# A nanobody against a Duganella DUF3757 protein

The binder covers a surface of loops and strands on a DUF3757 domain-containing protein from Duganella. A methionine-rich loop follows a short helix, nearby strands offer tyrosine and isoleucine side chains, and a polar loop adds an acidic edge.

Target sequence: MKTCALFLAAWCVAAAASEQRIDCPKEIKRDTIQITRAPAGWTAFYPFEFQPGLPLNGAGLMWGPPSSMTMSKPDWTGKVGGRDTIKWLELGGRESGEKWMACYYGDHGQNDAILSRQINVAAIECTVTYPKQIGGALDIICKW

Starting nanobody: EVQLVESGGGLVQAGGSLRLSCVASGITYRLFGMAWYRQPPGNERDWVATIWGGRTNYADSVKGRFTVSRDNAKNTLYLQMNSLEPEDTATYYCWDAFRNIWGQGTLVTVSS

All structures are predicted, and each effect reflects a model's assessment of the interface rather than a measurement. Numbering runs sequentially along each chain, without an antibody scheme. Each mutant is made from the parent, meaning the best design so far.

At the start, binder Trp52 and Arg55 in CDR2 cover target Met69, while Trp95, Ala97 and Phe98 in CDR3 gather around target Met71. In CDR1, Arg30 pairs with target Asp112.

## The binder loops around the target's methionines

Changing Tyr29 to Arg and Phe98 to Leu presumably makes the binder far inferior to the parent at binding. Tyr29 only grazes target Gln110 in the parent, whereas Phe98 lies against target Met71, Tyr104, Asn111 and Ile114. The mutant has no reliable pose. Losing the ring's packing may matter, but the edits are not separated.

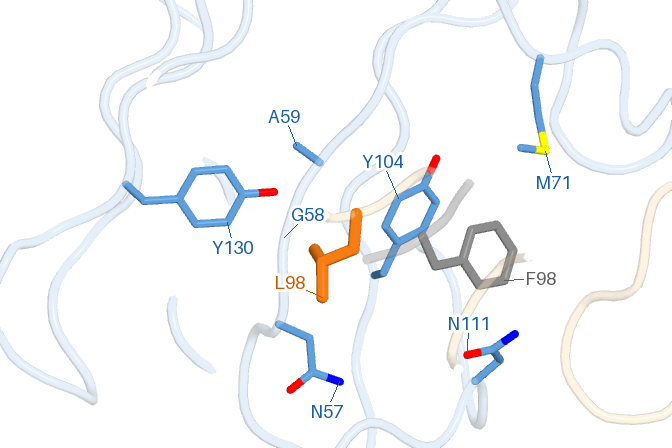
Phe98 to Leu, with the old side chain gray, the new one orange, and target residues including Met71, Tyr104 and Asn111 blue. In every panel, a dashed line is a polar contact in that particular model; the text follows the consensus of the predictions, so the two can differ.

The Arg55 to Thr mutant is predicted to perform far worse than the parent. Arginine hydrogen-bonds to the backbone of target Ser67 and rests on Met69. A short, branched threonine may cover this patch poorly, though no dependable pose is available to confirm that.

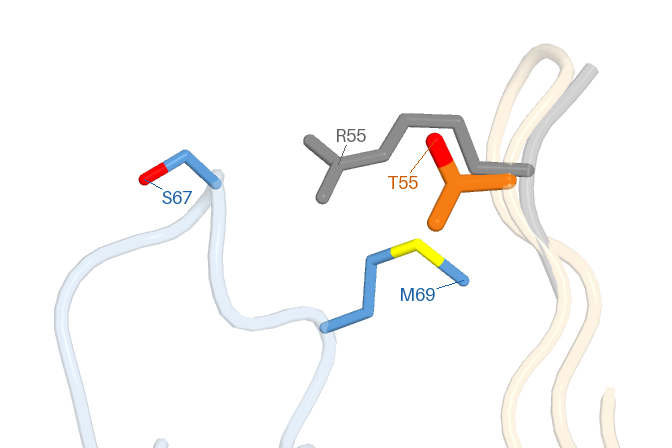
Arg55 to Thr, laid onto the parent's pose beside target Ser67 and Met69.

With Trp52 to Tyr and Phe98 to Tyr, predicted affinity is much lower. The parent's Trp52 spans target Met62, Pro66, Met69, Met71 and Ile114. Both edits keep an aromatic ring but bring a hydroxyl to largely nonpolar surroundings, which may be why the model cannot place the mutant with confidence.

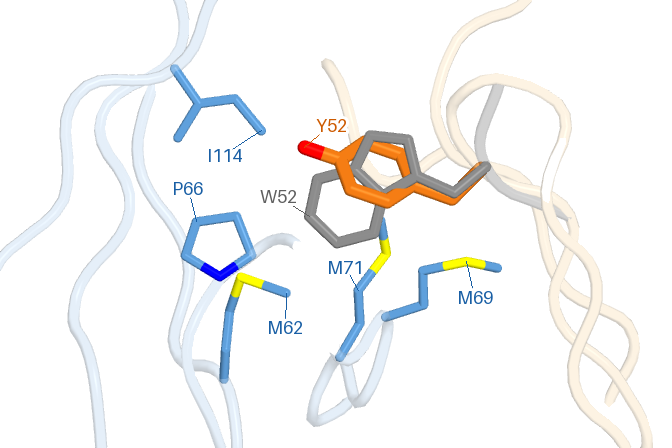
Trp52 to Tyr, overlaid on the parent's pose with target Met62, Pro66, Met69, Met71 and Ile114.

For Thr50 to Met, Trp95 to Asp and Arg99 to Gln, the model expects binding to fall sharply. In the parent, Thr50 brushes target Met69, Trp95 covers target Met71, Lys73 and Pro74, and Arg99 hydrogen-bonds to the backbone of target Gly109. Trading a broad indole for a small acid is a plausible cause, but the new contacts are unresolved.

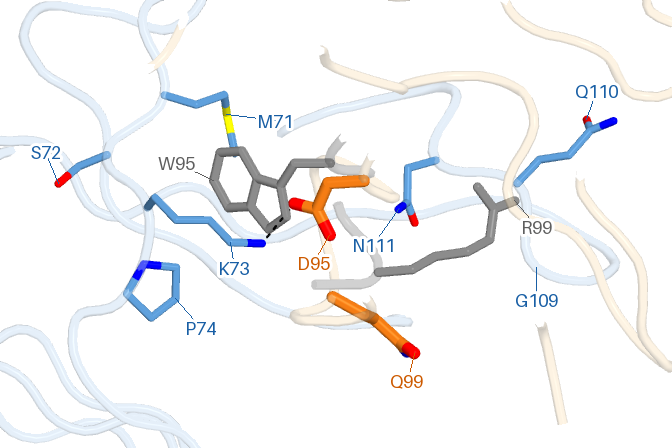
Trp95 to Asp and Arg99 to Gln, near target Met71, Lys73, Pro74 and Gly109.

With Gly33 to Arg, the binder is expected to hold the target less firmly. Glycine makes no lasting contact, and the mutant has no trustworthy pose, so contacts do not explain the loss. There may be too little room for arginine.

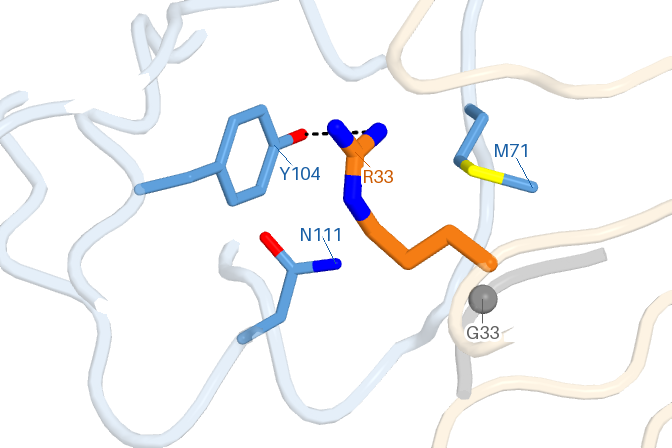
Gly33 to Arg, with target Met71, Tyr104 and Asn111.

## CDR2 and the target's short helix

In the mutant with Ile27 to Leu and Asn57 to Lys, the modelled interaction is strengthened. Position 27 has no steady contact before or after. Asn57 only skims the target, whereas the longer Lys57 hydrogen-bonds to the backbone of target Ser68 and lies along Met69. Binder Thr50 also settles onto that methionine. The contacts point to Lys57 without isolating it, and both edits carry forward.

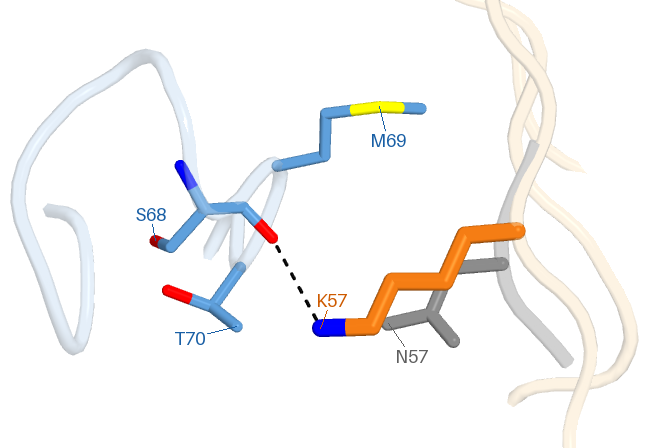
Asn57 to Lys, beside target Ser68, Met69 and Thr70.

Changing Met34 to Phe and Arg55 to His gives a binder predicted to be inferior to this new parent. Either residue at 34 makes only glancing contact with target Met71. His55 still touches target Met69 but lacks the hydrogen bond to Ser67, perhaps because it has less reach than arginine.

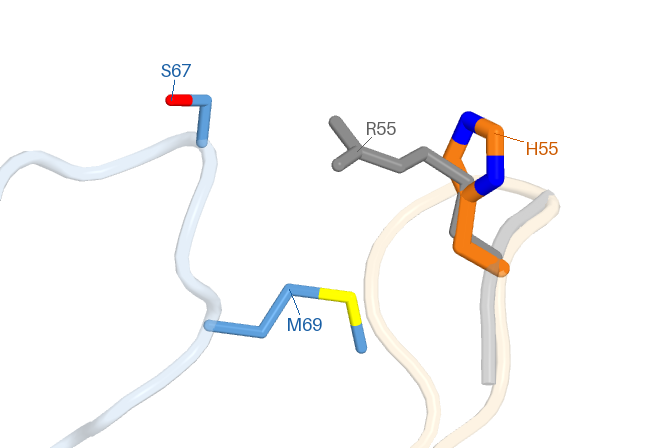
Arg55 to His, beside target Ser67 and Met69.

## CDR3 and its neighbouring contacts

The mutant combining Thr28 to Val, Arg55 to Tyr and Phe98 to Tyr performs far worse in the prediction. The parent's Thr28 bonds to target Gln110 through its backbone, which valine could in principle preserve. Arg55 at target Ser67 and Phe98 at target Tyr104 seem likelier points of damage, but the pose is too uncertain to tell.

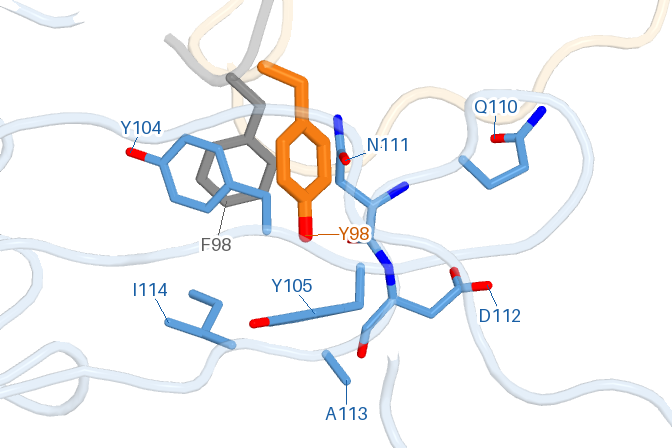
Phe98 to Tyr, laid onto the parent's pose near target Tyr104, Asn111 and Ile114.

With Lys57 to Thr, Trp95 to Ser and Ala97 to Trp, computed affinity is much lower. The edits remove the lysine that reaches target Ser68 and the indole covering target Met71 through Pro74. They also add bulk where alanine already meets target Met71. No convincing pose emerges, so the new tryptophan apparently does not make up for the losses.

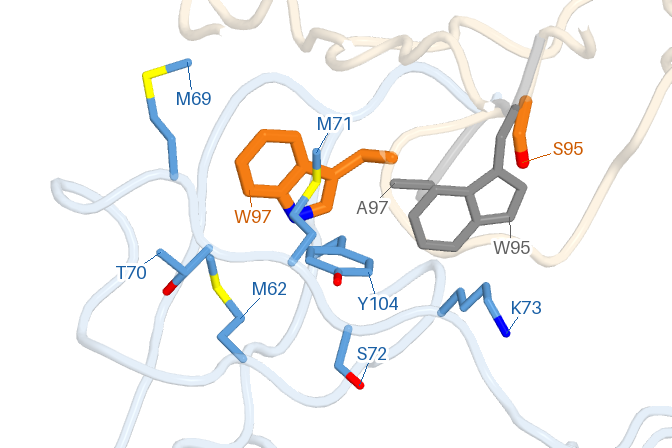
Trp95 to Ser and Ala97 to Trp, overlaid on the parent's pose near target Met71, Lys73 and Tyr104.

For Arg30 to His, Thr50 to Tyr and Asn100 to Leu, the model expects a steep fall in binding. Histidine is a poor substitute in the salt bridge to target Asp112, and tyrosine may crowd target Met69 and Met71. Leucine's side chain cannot repeat the hydrogen bond from Asn100 to target Thr77. The mutant's placement is uncertain, and any of these could contribute.

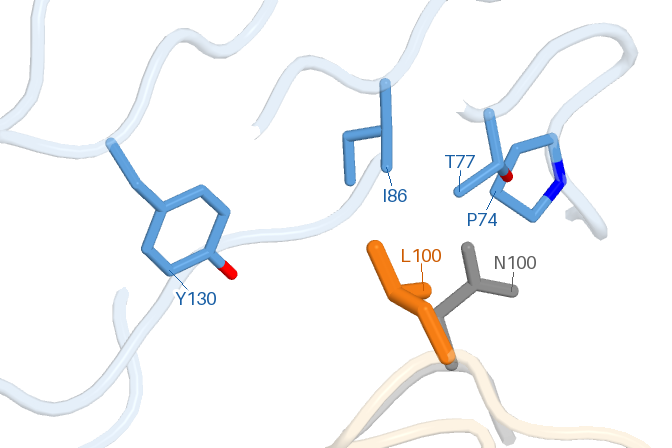
Asn100 to Leu, laid onto the parent's pose with target Pro74, Thr77, Ile86 and Tyr130.

## The hydrophobic patch and its polar rim

With Thr50 to Asp alone, the binder is predicted to hold the target far less firmly. Threonine sits against target Met69 and Met71, while the aspartate mutant finds no reliable pose. Burying a charge against methionines probably costs hydration without offering a partner in return.

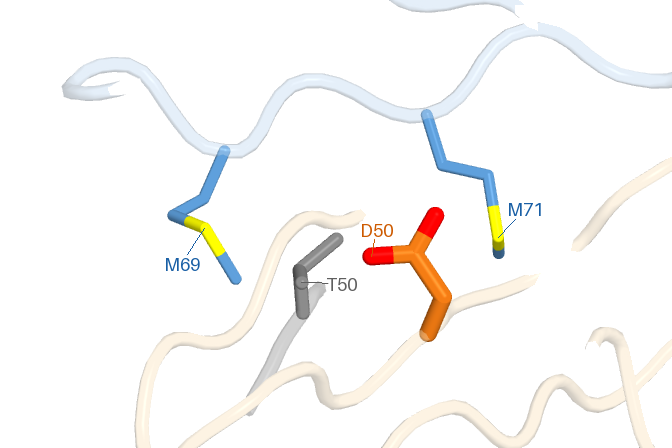
Thr50 to Asp, with target Met69 and Met71.

In the mutant with Arg30 to Ser, Trp52 to Val and Arg99 to Ser, the modelled interaction is greatly weakened. Shorter side chains replace those reaching target Asp112, the methionine patch and the Gly109 backbone. The resulting complex is poorly defined, and no single edit can be blamed.

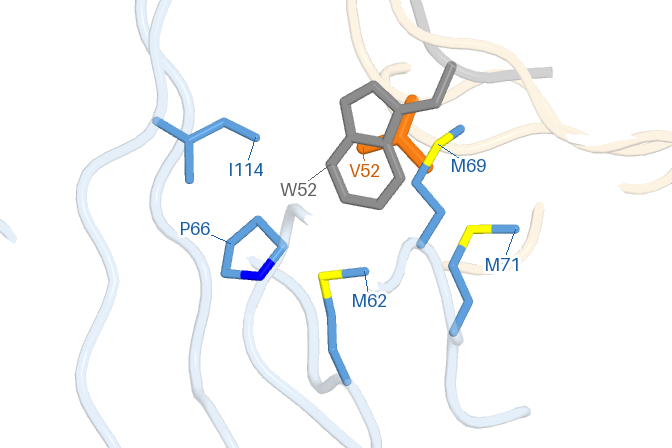
Trp52 to Val, with target Met62, Pro66, Met69, Met71 and Ile114.

Changing Arg55 to Glu and Phe98 to Gly leaves the binder inferior to the parent in predicted binding. Glu55 stays on target Met69 without the bond to Ser67, and Gly98 retains only faint contacts. Binder Phe32 takes up target Asn111 and Ile114, and binder Asn100 gains target Ile86, which may partly offset the missing ring.

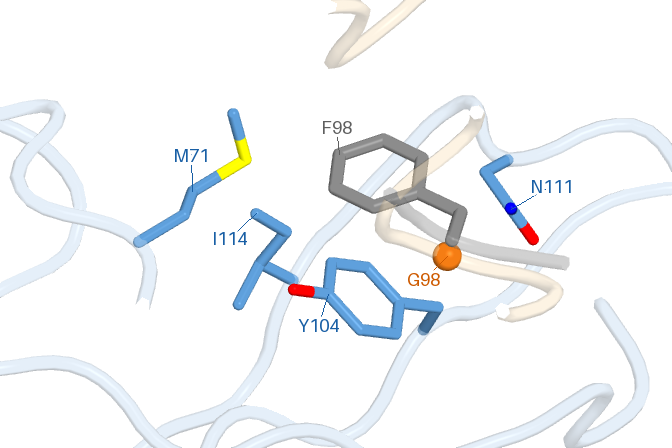
Phe98 to Gly, with target Met71, Tyr104, Asn111 and Ile114.

The Trp52 to Leu mutant is predicted to perform better than the parent, and the edit is kept. Leucine holds on to target Met69 and Ile114 but gives up Met62, Pro66 and Met71. Binder Arg55 and Arg99 lose their hydrogen bonds to the target backbone, and Phe98 leaves target Ile114. Meanwhile, binder Phe32 gains target Tyr104, Asn111 and Asp112. Leucine's own contacts do not explain the improvement; its shape may let CDR1 settle closer.

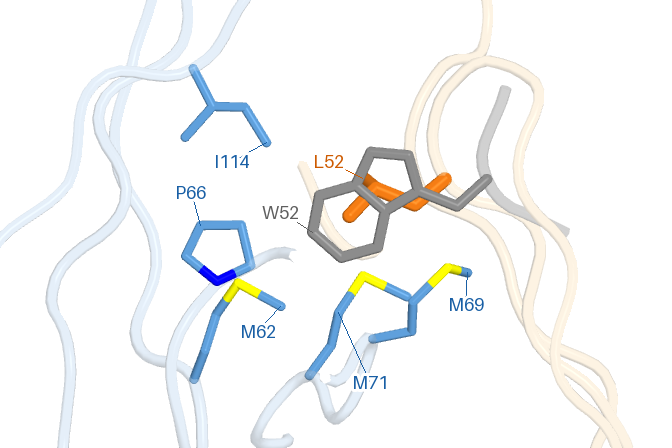
Trp52 to Leu, with target Met62, Pro66, Met69, Met71 and Ile114.

With Arg30 to Thr and Lys57 to Tyr, affinity is computed to be far below the new parent's. Arg30 engages target Gln110 and forms the salt bridge with Asp112, while Lys57 holds target Ser68 and Met69. Disturbing both polar sites at once may be why no credible pose remains.

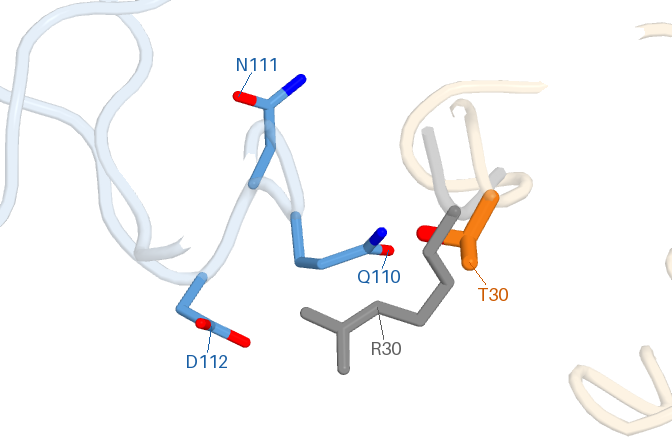
Arg30 to Thr, overlaid on the parent's pose beside target Gln110, Asn111 and Asp112.

## The target's strands and adjoining loops

For Thr56 to Tyr and Asn100 to Ala, the model expects binding to fall. Position 56 only brushes target Met69 either way. Ala100 touches target Ile86 but loses asparagine's packing on target Pro74 and hydrogen bond to Thr77. New contacts from binder Thr28 to target Gln110 and binder Leu52 to target Met71 apparently do not compensate.

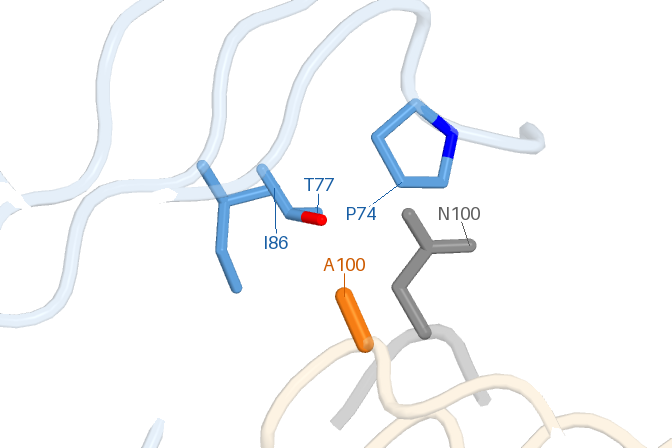
Asn100 to Ala, with target Pro74, Thr77 and Ile86.

With Thr50 to His, the modelled binder holds the target much less firmly. Histidine keeps contact with target Met71 and hydrogen-bonds to the backbone of Met69, but the pose shifts. Contacts appear with target Met62, Asp107 and Ile134, while binder Lys57 loses its bond to target Ser68 and CDR1 loses packing on target Gln110 and Asn111. The larger side chain seems to gain its hydrogen bond at the expense of the overall fit.

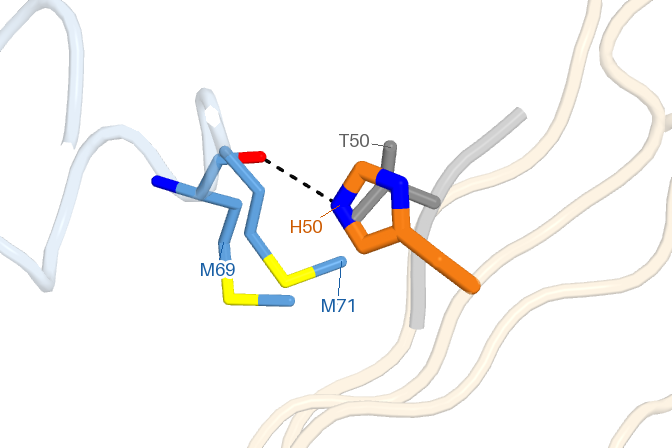
Thr50 to His, with target Met69 and Met71.

In the mutant with Arg30 to Thr, Gly33 to Ala and Phe98 to Ser, the predicted interaction is greatly strengthened, and all three edits are kept. Thr30 rests on target His108 and Gln110 and replaces the salt bridge to Asp112 with a hydrogen bond. Ala33 reaches target Tyr104, where glycine only grazed target Met71.

Ser98 gives up the ring's packing on target Asn57, Gly58 and Asn111 but keeps Tyr104, and its backbone hydrogen-bonds to target Tyr130 and the backbone of target Ala59. Binder Ala97 also gains target Tyr104, Arg99 bonds to the backbone of target Asn57, and Phe32 trades target Asn111 for Ala113. A small residue at 98 may let CDR3 approach the strand, though no edit is isolated.

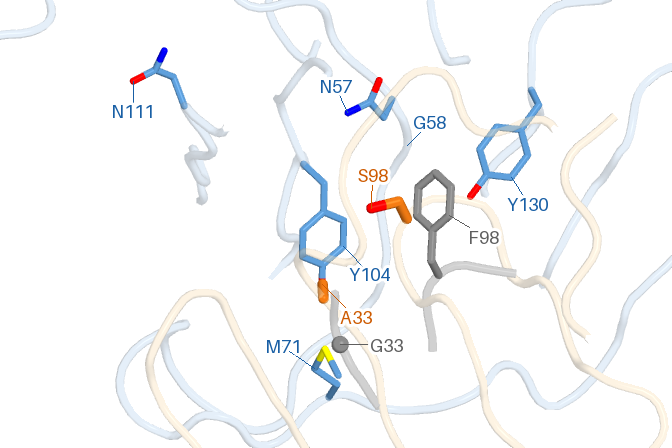
Phe98 to Ser and Gly33 to Ala, near target Asn57, Met71, Tyr104 and Tyr130.

## The whole interface

The best design carries Ile27 to Leu, Arg30 to Thr, Gly33 to Ala, Trp52 to Leu, Asn57 to Lys and Phe98 to Ser, and is predicted to bind far better than the start.

Final nanobody: EVQLVESGGGLVQAGGSLRLSCVASGLTYTLFAMAWYRQPPGNERDWVATILGGRTKYADSVKGRFTVSRDNAKNTLYLQMNSLEPEDTATYYCWDASRNIWGQGTLVTVSS

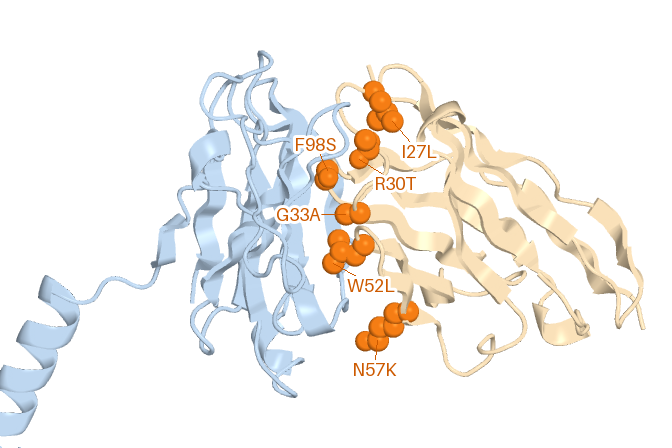
The final complex, with the target pale blue, the binder pale orange and side chains that differ from the start as orange spheres.

The predictions favor modest, uncharged side chains over the target's methionines: binder Thr50 against target Met71, and Leu52 against target Met69 and Ile114. Beside them, the long Arg55 and Lys57 cover target Met69, with the lysine also bonding to the target's backbone. Around target Tyr104, the favored combination is the binder's aromatic Phe32 with small Ala33, Ala97 and Ser98, while Thr30 supplies a polar partner for target Asp112.

Binder Trp95 provides a broad ring along target Met71 to Lys73, and Asn100 a hydrogen bond to target Thr77. Both look worth keeping, although they are changed only alongside other edits.

The predictions disfavor an acid or bulky residue at binder position 50, arginine at 33 and threonine at 55. They also caution against dismissing an edit from one combination, since Arg30 to Thr appears in both a large predicted loss and a large predicted gain.